User: The target is UPF0225 protein YC6258_04159, from Gammaproteobacteria.

Target sequence: MTISVCPCGLGKTYQQCCGRYIEAGLPAPTPEALMRSRYCAYALKKITYLRKTWHPENCPELDLDELNSVEWIGLTVIHTEAGFKKGLVEFRARYRSAQGEGELHERSLFQKLKNRWVYVRPQSETP

Starting binder: NKKAKKEIKKLKKEIKKEARKTGVKSKKGRKKIIKKFKEKYPDLWNYLEKYYPDLEKHIRIAFIQF

Predicted complex (target, then binder):
Amino acid sequence: MTISVCPCGLGKTYQQCCGRYIEAGLPAPTPEALMRSRYCAYALKKITYLRKTWHPENCPELDLDELNSVEWIGLTVIHTEAGFKKGLVEFRARYRSAQGEGELHERSLFQKLKNRWVYVRPQSETP
Amino acid sequence: NKKAKKEIKKLKKEIKKEARKTGVKSKKGRKKIIKKFKEKYPDLWNYLEKYYPDLEKHIRIAFIQF
């Protein structure tokens, strides 16, 4: 699959950016790289990649109809923290659907399991 | 519509909190939780549907996690 610009917003081609992790199977080197690659996987409907990069105890049932109902139109990474085996990425992801445009805002927790970063769960939101 | 945006944000937050507490992973389970909130807050639901057609589906999008 050839996509000129990576959906994650870093300005590289997909093949030179998130495609390295999604298509070529390289482990994402940081929590931010993993999060950006998961955003692209949602945009490109790469369900196997989403499951592979989810903490195994937390992976939900992924539904293709729900994924297909959303067009991801922008990603902004706001904040990142990367420790040795734990990480956090805060982002806003904009989308378009039949109901109009919307935005997801999440502070996402990541963990390194067997030398690979996986998504764990959202951090609790502060009111 | 500022009020509708504020209320749907609060509703989504409460629904996601309930899903987290119960450990729901299935699509059927997520739909069940949303239906529970629809039945609990019917006036709020009817209000929001004026601004967000197919409100259940709109709320289900909020379960997407990166």
């Amino acid at each position: 699959m050839t996509i000129s610009v990576c959906p994650c917003g870093l300005g590289k081609t997909y093949q030179q950016c998130c495609g390295r992790y999604i298509e070529a199977g390289l482990p994402a080197p940081t929590p931010e790289a993993l999060m950006r690659s998961r955003y692209c996987a949602y945009a490109l409907k790469k369900i196997t990649y989403l499951r592979k990069t989810w903490h195994p105890e937390n992976c939900p049932e992924l539904d293709l109809d729900e994924l297909n109902s959303v067009e991801w139109i922008g990603l902004t990474v706001i904040h990142t923290e990367a420790g040795f085996k734990k990480g956090l990425v805060e982002f806003r992801a904009r989308y378009r659907s039949a109901q109009g445009e919307g935005e997801l805002h999440e502070r996402s927790l990541f963990q390194k399991l067997k030398n690979r970063w996986v998504y764990v769960r959202p951090q609790s939101e502060t009111p | 519509n500022k009020k509708a945006k504020k209320e749907i944000k609060k509703l989504k937050k409460e629904i996601k909190k309930e899903a987290r507490k119960t450990g729901v992973k299935s699509k059927k389970g997520r739909k069940k939780i949303i239906k529970k909130f629809k039945e609990k807050y019917p006036d709020l639901w009817n209000y929001l549907e004026k601004y967000y057609p197919d409100l259940e589906k709109h709320i289900r999008i909020a379960f997407i996690q990166f």

Expert: All structures and binding effects discussed here are computed, not measured.

User: The first variant has isoleucine in place of His58, phenylalanine in place of Ile64 and tryptophan in place of Phe66. The originals touch, respectively, the target's Gln99; Tyr42, Trp72 and Leu104; and a pocket including Met35, Tyr39 and Phe91. How does binding compare?

Expert: It is predicted to be worse, so the starting design remains the current lead. No reliable pose emerges; the larger rings may crowd the pocket.

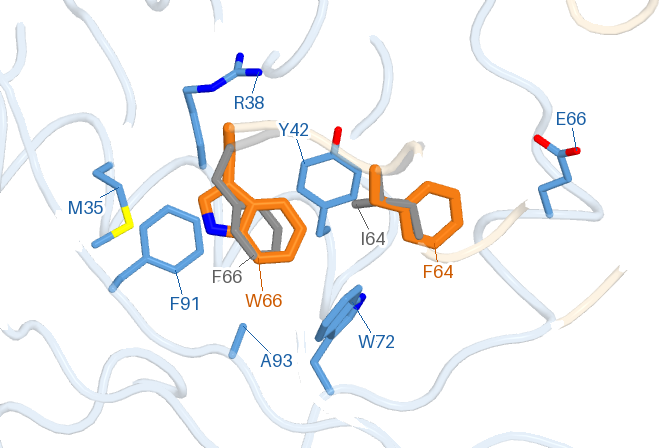
Tryptophan in place of Phe66 and phenylalanine in place of Ile64 (old gray, new orange), with target Tyr42, Trp72 and Phe91 (blue). In every panel, a dashed line is a polar contact in that particular model; the discussion ignores those that don't recur across predictions.

User: Binder Arg30 hydrogen-bonds to the target's Glu61 backbone and salt-bridges Glu66. What happens with glycine in its place?

Expert: Predicted binding goes down, and the pose is uncertain. Glycine has no side chain to reach this acidic patch and may also loosen the helix.

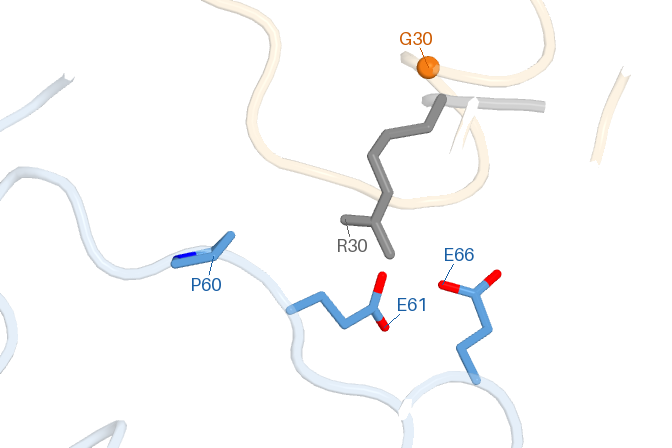
Glycine in place of Arg30, with target Glu61 and Glu66.

User: Any penalty from arginine in place of Lys27, methionine in place of Ile61 and glutamate in place of Phe66? The lysine holds target Glu61 and Asp63, the isoleucine meets Val70 and Tyr95, and the phenylalanine fills the pocket.

Expert: Yes, a large predicted penalty, with no dependable pose. Burying a charge among hydrophobic residues is a plausible cause, though not isolated.

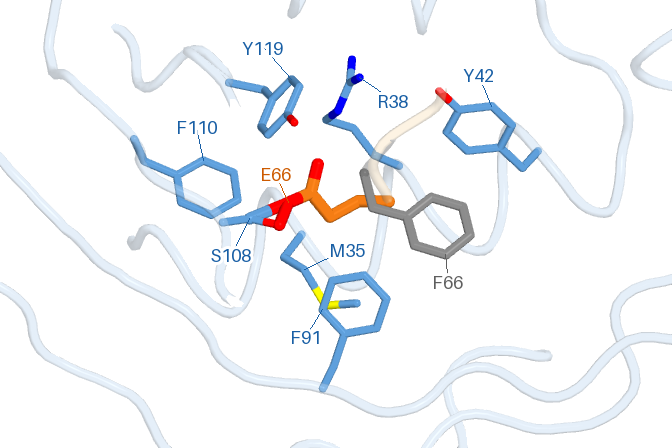
Glutamate in place of Phe66, with target Met35, Arg38 and Phe91.

User: How does arginine in place of Lys13, which grazes target Glu125 and Thr126, compare?

Expert: It is expected to bind comparably and is not kept. Arginine only brushes Glu125, preserving a peripheral charge.

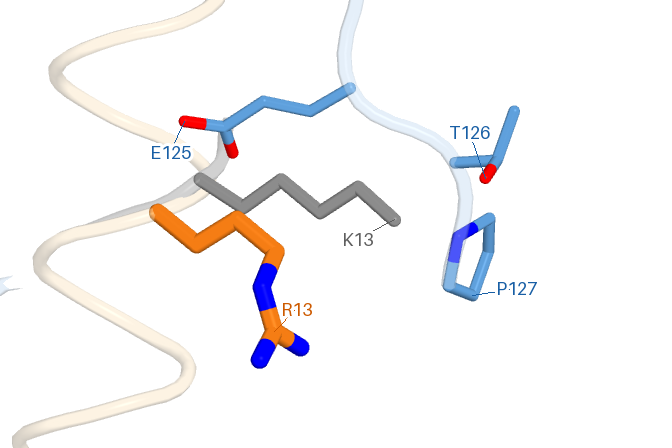
Arginine in place of Lys13, with target Glu125 and Thr126.

User: What happens with asparagine in place of both Lys25 and Pro53, and leucine in place of Asp54? Lys25 grips the target's loop from Glu57 to Glu61; the others skim target Gln99.

Expert: Computed binding goes down, without a trustworthy pose. Disturbing the loop contacts may contribute.

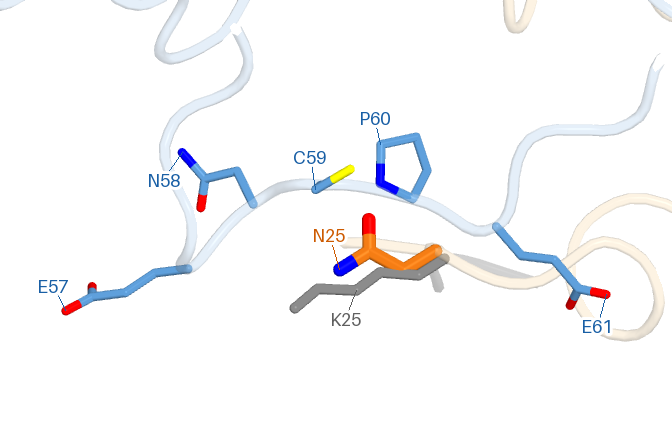
Asparagine in place of Lys25, with target Glu57, Asn58 and Pro60.

User: Any penalty from alanine in place of Arg20, which just reaches target Ser124?

Expert: None is predicted, and no bonus either, so arginine stays. Alanine makes no lasting contact, but there seems little to lose.

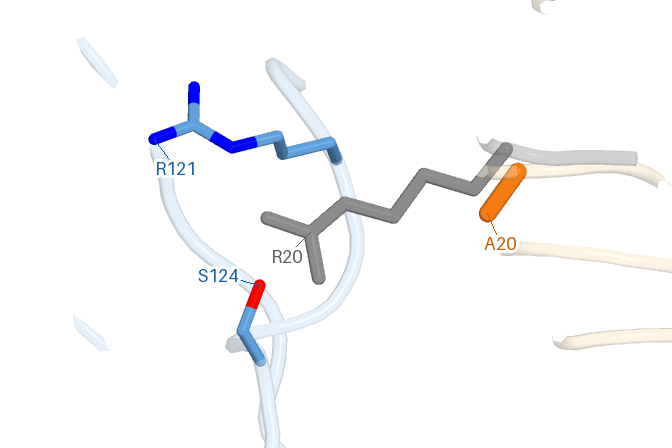
Alanine in place of Arg20, with target Arg121 and Ser124.

User: Consider asparagine in place of the loop-gripping Lys25, glutamine in place of Ala62 and valine in place of Ile64. Ala62 grazes target Leu104, which Ile64 touches along with Tyr42 and Trp72. How does that compare?

Expert: It is modelled to bind worse. Asparagine and glutamine bond to the target backbone at Asn58 and Glu103, but valine misses Leu104, and binder Lys27 and Arg30 lose their hydrogen bonds to target Glu61. The losses apparently outweigh the gains.

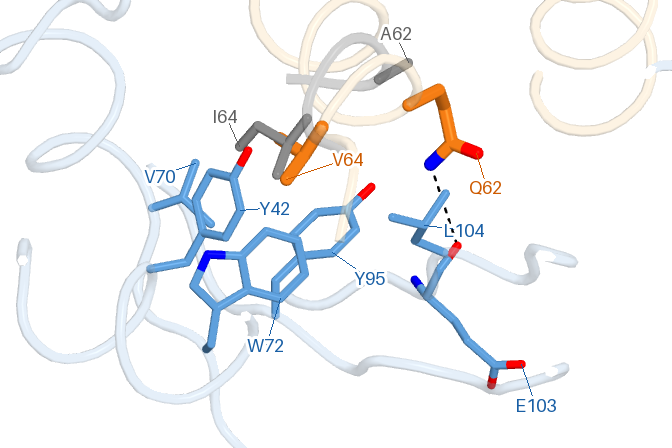
Valine in place of Ile64 and glutamine in place of Ala62, with target Trp72, Glu103 and Leu104.

User: What happens with isoleucine in place of Phe66, whose ring fills the pocket while its backbone bonds to target Arg38?

Expert: Predicted binding goes up, making this the current lead. Isoleucine keeps most pocket contacts, takes over target Leu104 from binder Ile64, and shifts its backbone bonding to target Glu106 and Ser108. The smaller, branched side chain probably seats the chain's end better.

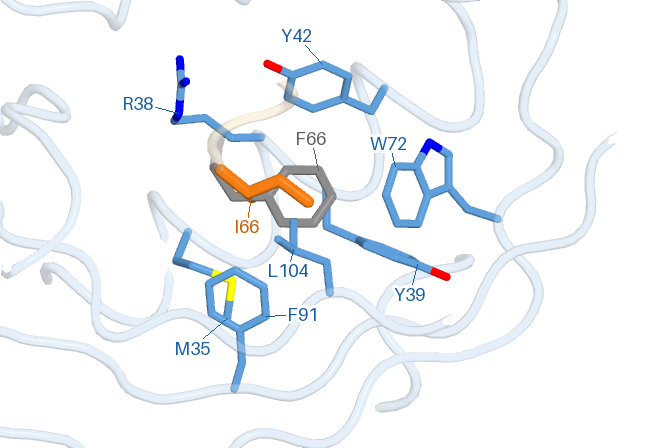
Isoleucine in place of Phe66, with target Tyr39, Phe91 and Leu104.

User: Any penalty from tryptophan in place of Ile61, valine in place of Ile64 and phenylalanine in place of Gln65? These rest, respectively, against target Val70 and Tyr95; Tyr42 and Trp72; and Trp54, Tyr119 and Pro122.

Expert: Yes, a heavy computed penalty, and no convincing pose. The added rings may not fit, though no single mutation can be blamed.

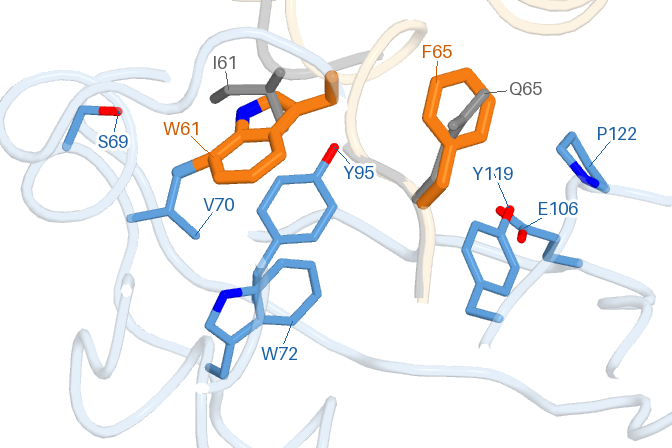
Phenylalanine in place of Gln65 and tryptophan in place of Ile61, with target Val70, Tyr95 and Tyr119.

User: How does phenylalanine in place of His58, which leans on target Gln99, compare?

Expert: It is predicted to bind better and becomes the current lead. The ring still meets Gln99, and binder Lys12 gains a hydrogen bond to target Tyr95. A less polar ring may settle better here.

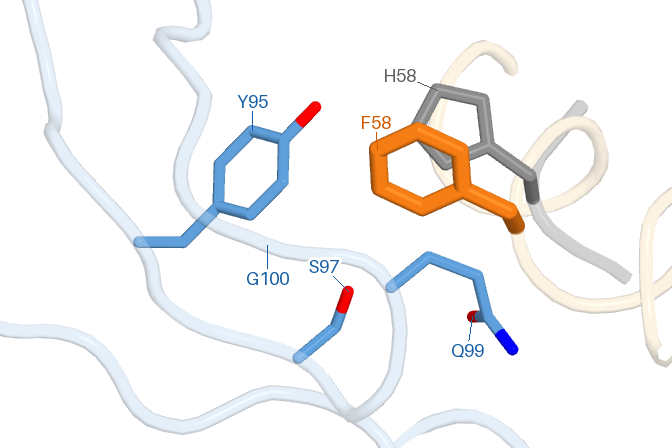
Phenylalanine in place of His58, with target Tyr95 and Gln99.

User: What happens with leucine in place of both Arg30 and Ile64, and methionine in place of Ile66? The originals hold the target's acidic patch, Tyr42 and Trp72, and the pocket.

Expert: Modelled binding drops sharply. Methionine still occupies the pocket, but Leu30 loses contact, Leu64 misses target Tyr42, and binder Lys25 loses much of its grip. Losing the arginine probably contributes, as with glycine.

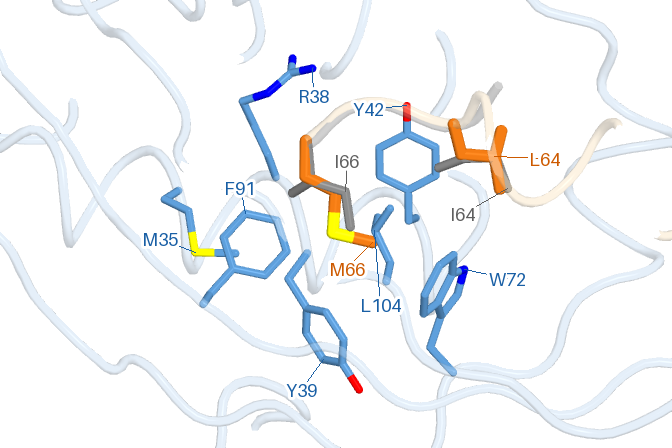
Methionine in place of Ile66 and leucine in place of Ile64, with target Tyr42, Trp72 and Phe91.

User: Any penalty from methionine in place of Lys12, leucine in place of Arg20 and asparagine in place of Asp54? On the target, these now bond to Tyr95, touch Pro122 and graze Gln99, respectively.

Expert: None; it's a predicted bonus, and all three enter the current lead. Leu20 lies against target Pro122 and Ser124, Met12 only brushes Tyr95, and Asn54 has no stable contact, while binder Pro53 gains a backbone bond to target Gln99. Leucine's nonpolar packing may help, but its share is unknown.

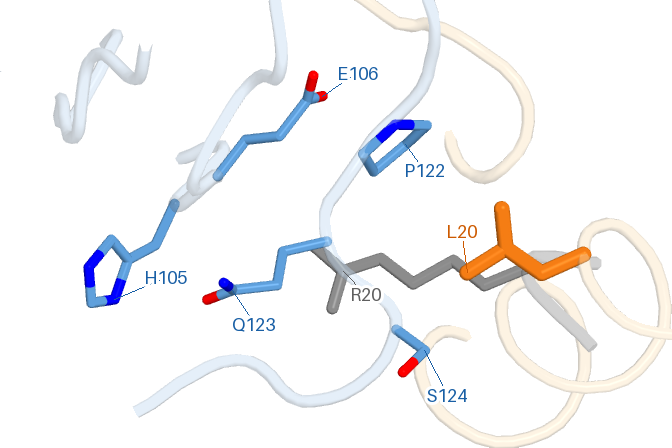
Leucine in place of Arg20, with target Pro122 and Ser124.

User: How does tyrosine in place of Ile66, the pocket residue bonded to target Glu106 and Ser108, compare?

Expert: It is expected to bind far worse. Tyrosine sits much as phenylalanine does, trading those backbone bonds for target Arg38. The pocket seems to suit a compact side chain better than a ring with a polar tip.

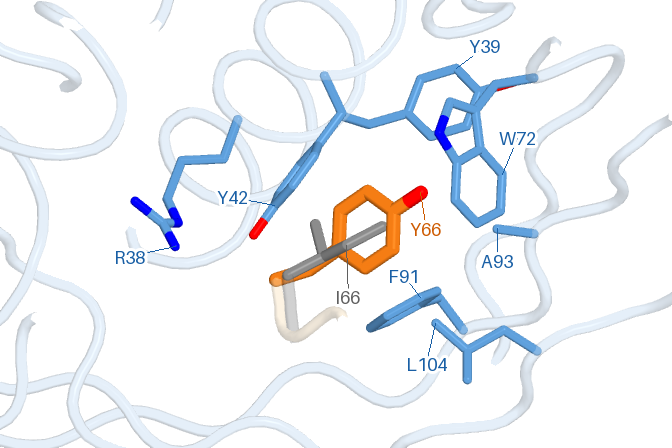
Tyrosine in place of Ile66, with target Arg38, Tyr39 and Phe91.

User: What happens with tryptophan in place of Lys27, asparagine in place of Gln65 and phenylalanine in place of Ile66? The originals engage target Asp63, the Tyr119 surface and the pocket.

Expert: Predicted binding falls steeply. Asparagine still meets Tyr119, but tryptophan cannot salt-bridge Asp63, phenylalanine lacks the bonds to target Glu106 and Ser108, and binder Arg30 loses its salt bridge. Both ends of the interface probably suffer.

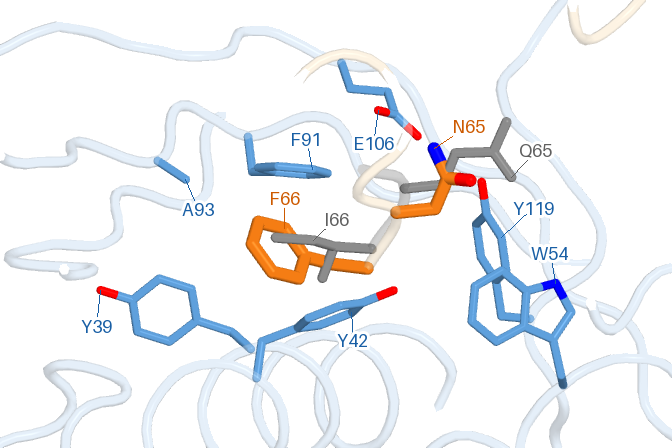
Phenylalanine in place of Ile66 and asparagine in place of Gln65, with target Phe91, Glu106 and Tyr119.

User: Any penalty from serine in place of Gln65, which touches target Trp54, Tyr119 and Pro122 and bonds through its backbone to Tyr42?

Expert: None is computed, nor any bonus, so glutamine stays. Serine loses Trp54 but keeps the backbone bond and hydrogen-bonds to Tyr119, perhaps compensating.

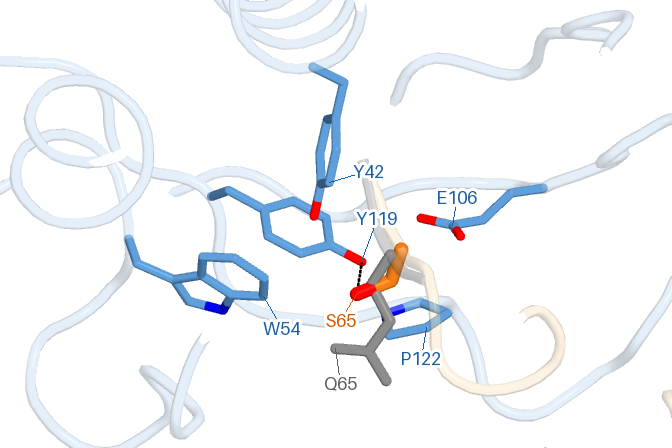
Serine in place of Gln65, with target Tyr42, Trp54 and Tyr119.

User: How does histidine in place of Phe58, now against target Ser97 and Gln99, compare?

Expert: It is predicted to bind worse, despite keeping Gln99 and hydrogen-bonding to Ser97. Nonpolar packing again seems preferable here.

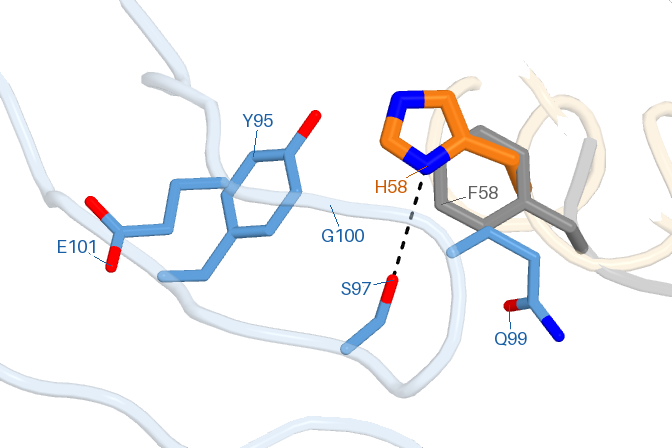
Histidine in place of Phe58, with target Ser97 and Gln99.

User: What happens with phenylalanine in place of Arg30, the partner of target Glu61 and Glu66?

Expert: Expected binding goes far down. The ring finds no steady partner, and although binder Lys27 picks up Glu66, that apparently cannot replace arginine's charge and hydrogen bonding.

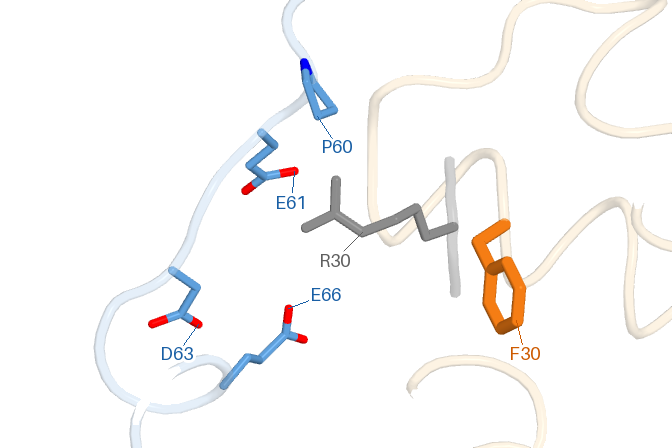
Phenylalanine in place of Arg30, with target Glu61 and Glu66.

User: Any penalty from asparagine alone in place of Gln65, beside target Trp54, Tyr119 and Pro122?

Expert: The predictions show neither penalty nor bonus, and the current lead stands. Asparagine loses Trp54, hydrogen-bonds to target Glu106 and keeps the backbone bond to Tyr42. The earlier variant carrying it therefore probably suffers from its other mutations.

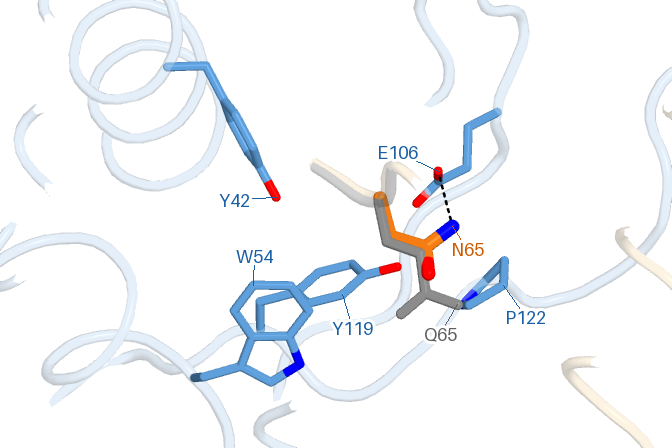
Asparagine in place of Gln65, with target Tyr42, Glu106 and Tyr119.

User: How does a variant with threonine in place of Ser26, leucine in place of Tyr41 and tyrosine in place of Arg60 compare? Ser26 skims target Glu61, Tyr41 has no regular target contact, and Arg60 salt-bridges target Glu66.

Expert: It is modelled to bind worse. Threonine and leucine leave their positions' contacts unchanged, while tyrosine touches Glu66 without pairing charges. That lost bridge is a likely cause, though not isolated.

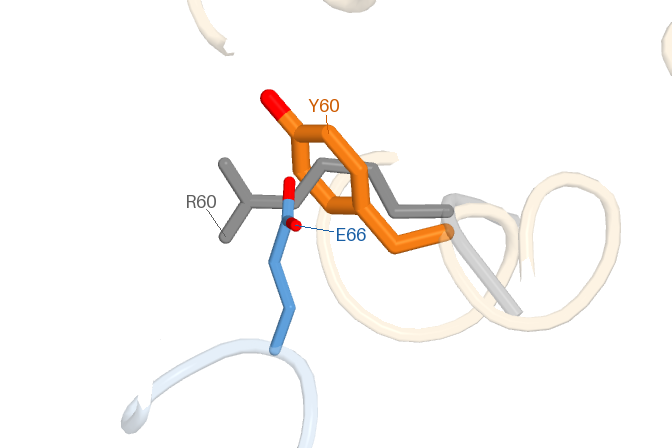
Tyrosine in place of Arg60, with target Glu66.

User: Which design comes out best?

Expert: The current lead, predicted to bind far better than the start, with a confidently modelled interface. It carries Met12, Leu20, Asn54, Phe58 and Ile66.

Its sequence: NKKAKKEIKKLMKEIKKEALKTGVKSKKGRKKIIKKFKEKYPDLWNYLEKYYPNLEKFIRIAFIQI

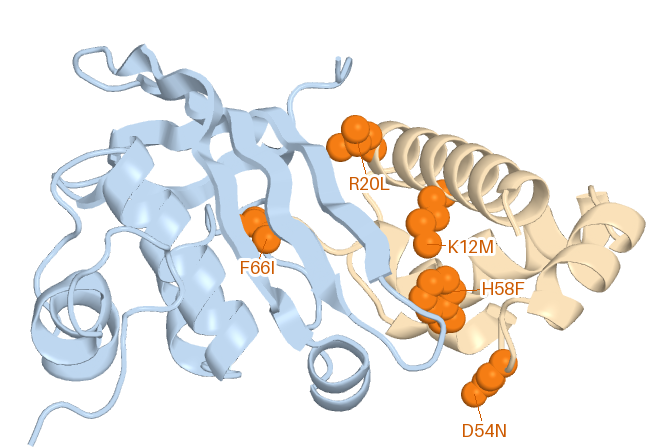
The whole final complex, target pale blue and binder pale orange, with side chains that differ from the start as orange spheres.

User: What does this target want from a binder?

Expert: The predictions favor a compact, branched hydrophobic residue, isoleucine, at binder position 66 in the pocket, with Ile61 and Ile64 covering nearby nonpolar surface. They also favor positive side chains at binder positions 27, 30 and 60, facing target Asp63 and Glu66, and binder Lys25 along the adjoining loop. Of these charged residues, only Arg30 is tested alone.

Binder position 58 prefers phenylalanine to histidine, and 65 accepts polar glutamine, asparagine or serine. Leucine at 20 may help, though it appears only alongside other mutations. The predictions argue against aromatic rings at 66 and against removing Arg30. Less certainly, they discourage a negative charge in the pocket and bulky rings at 61, 64 and 65.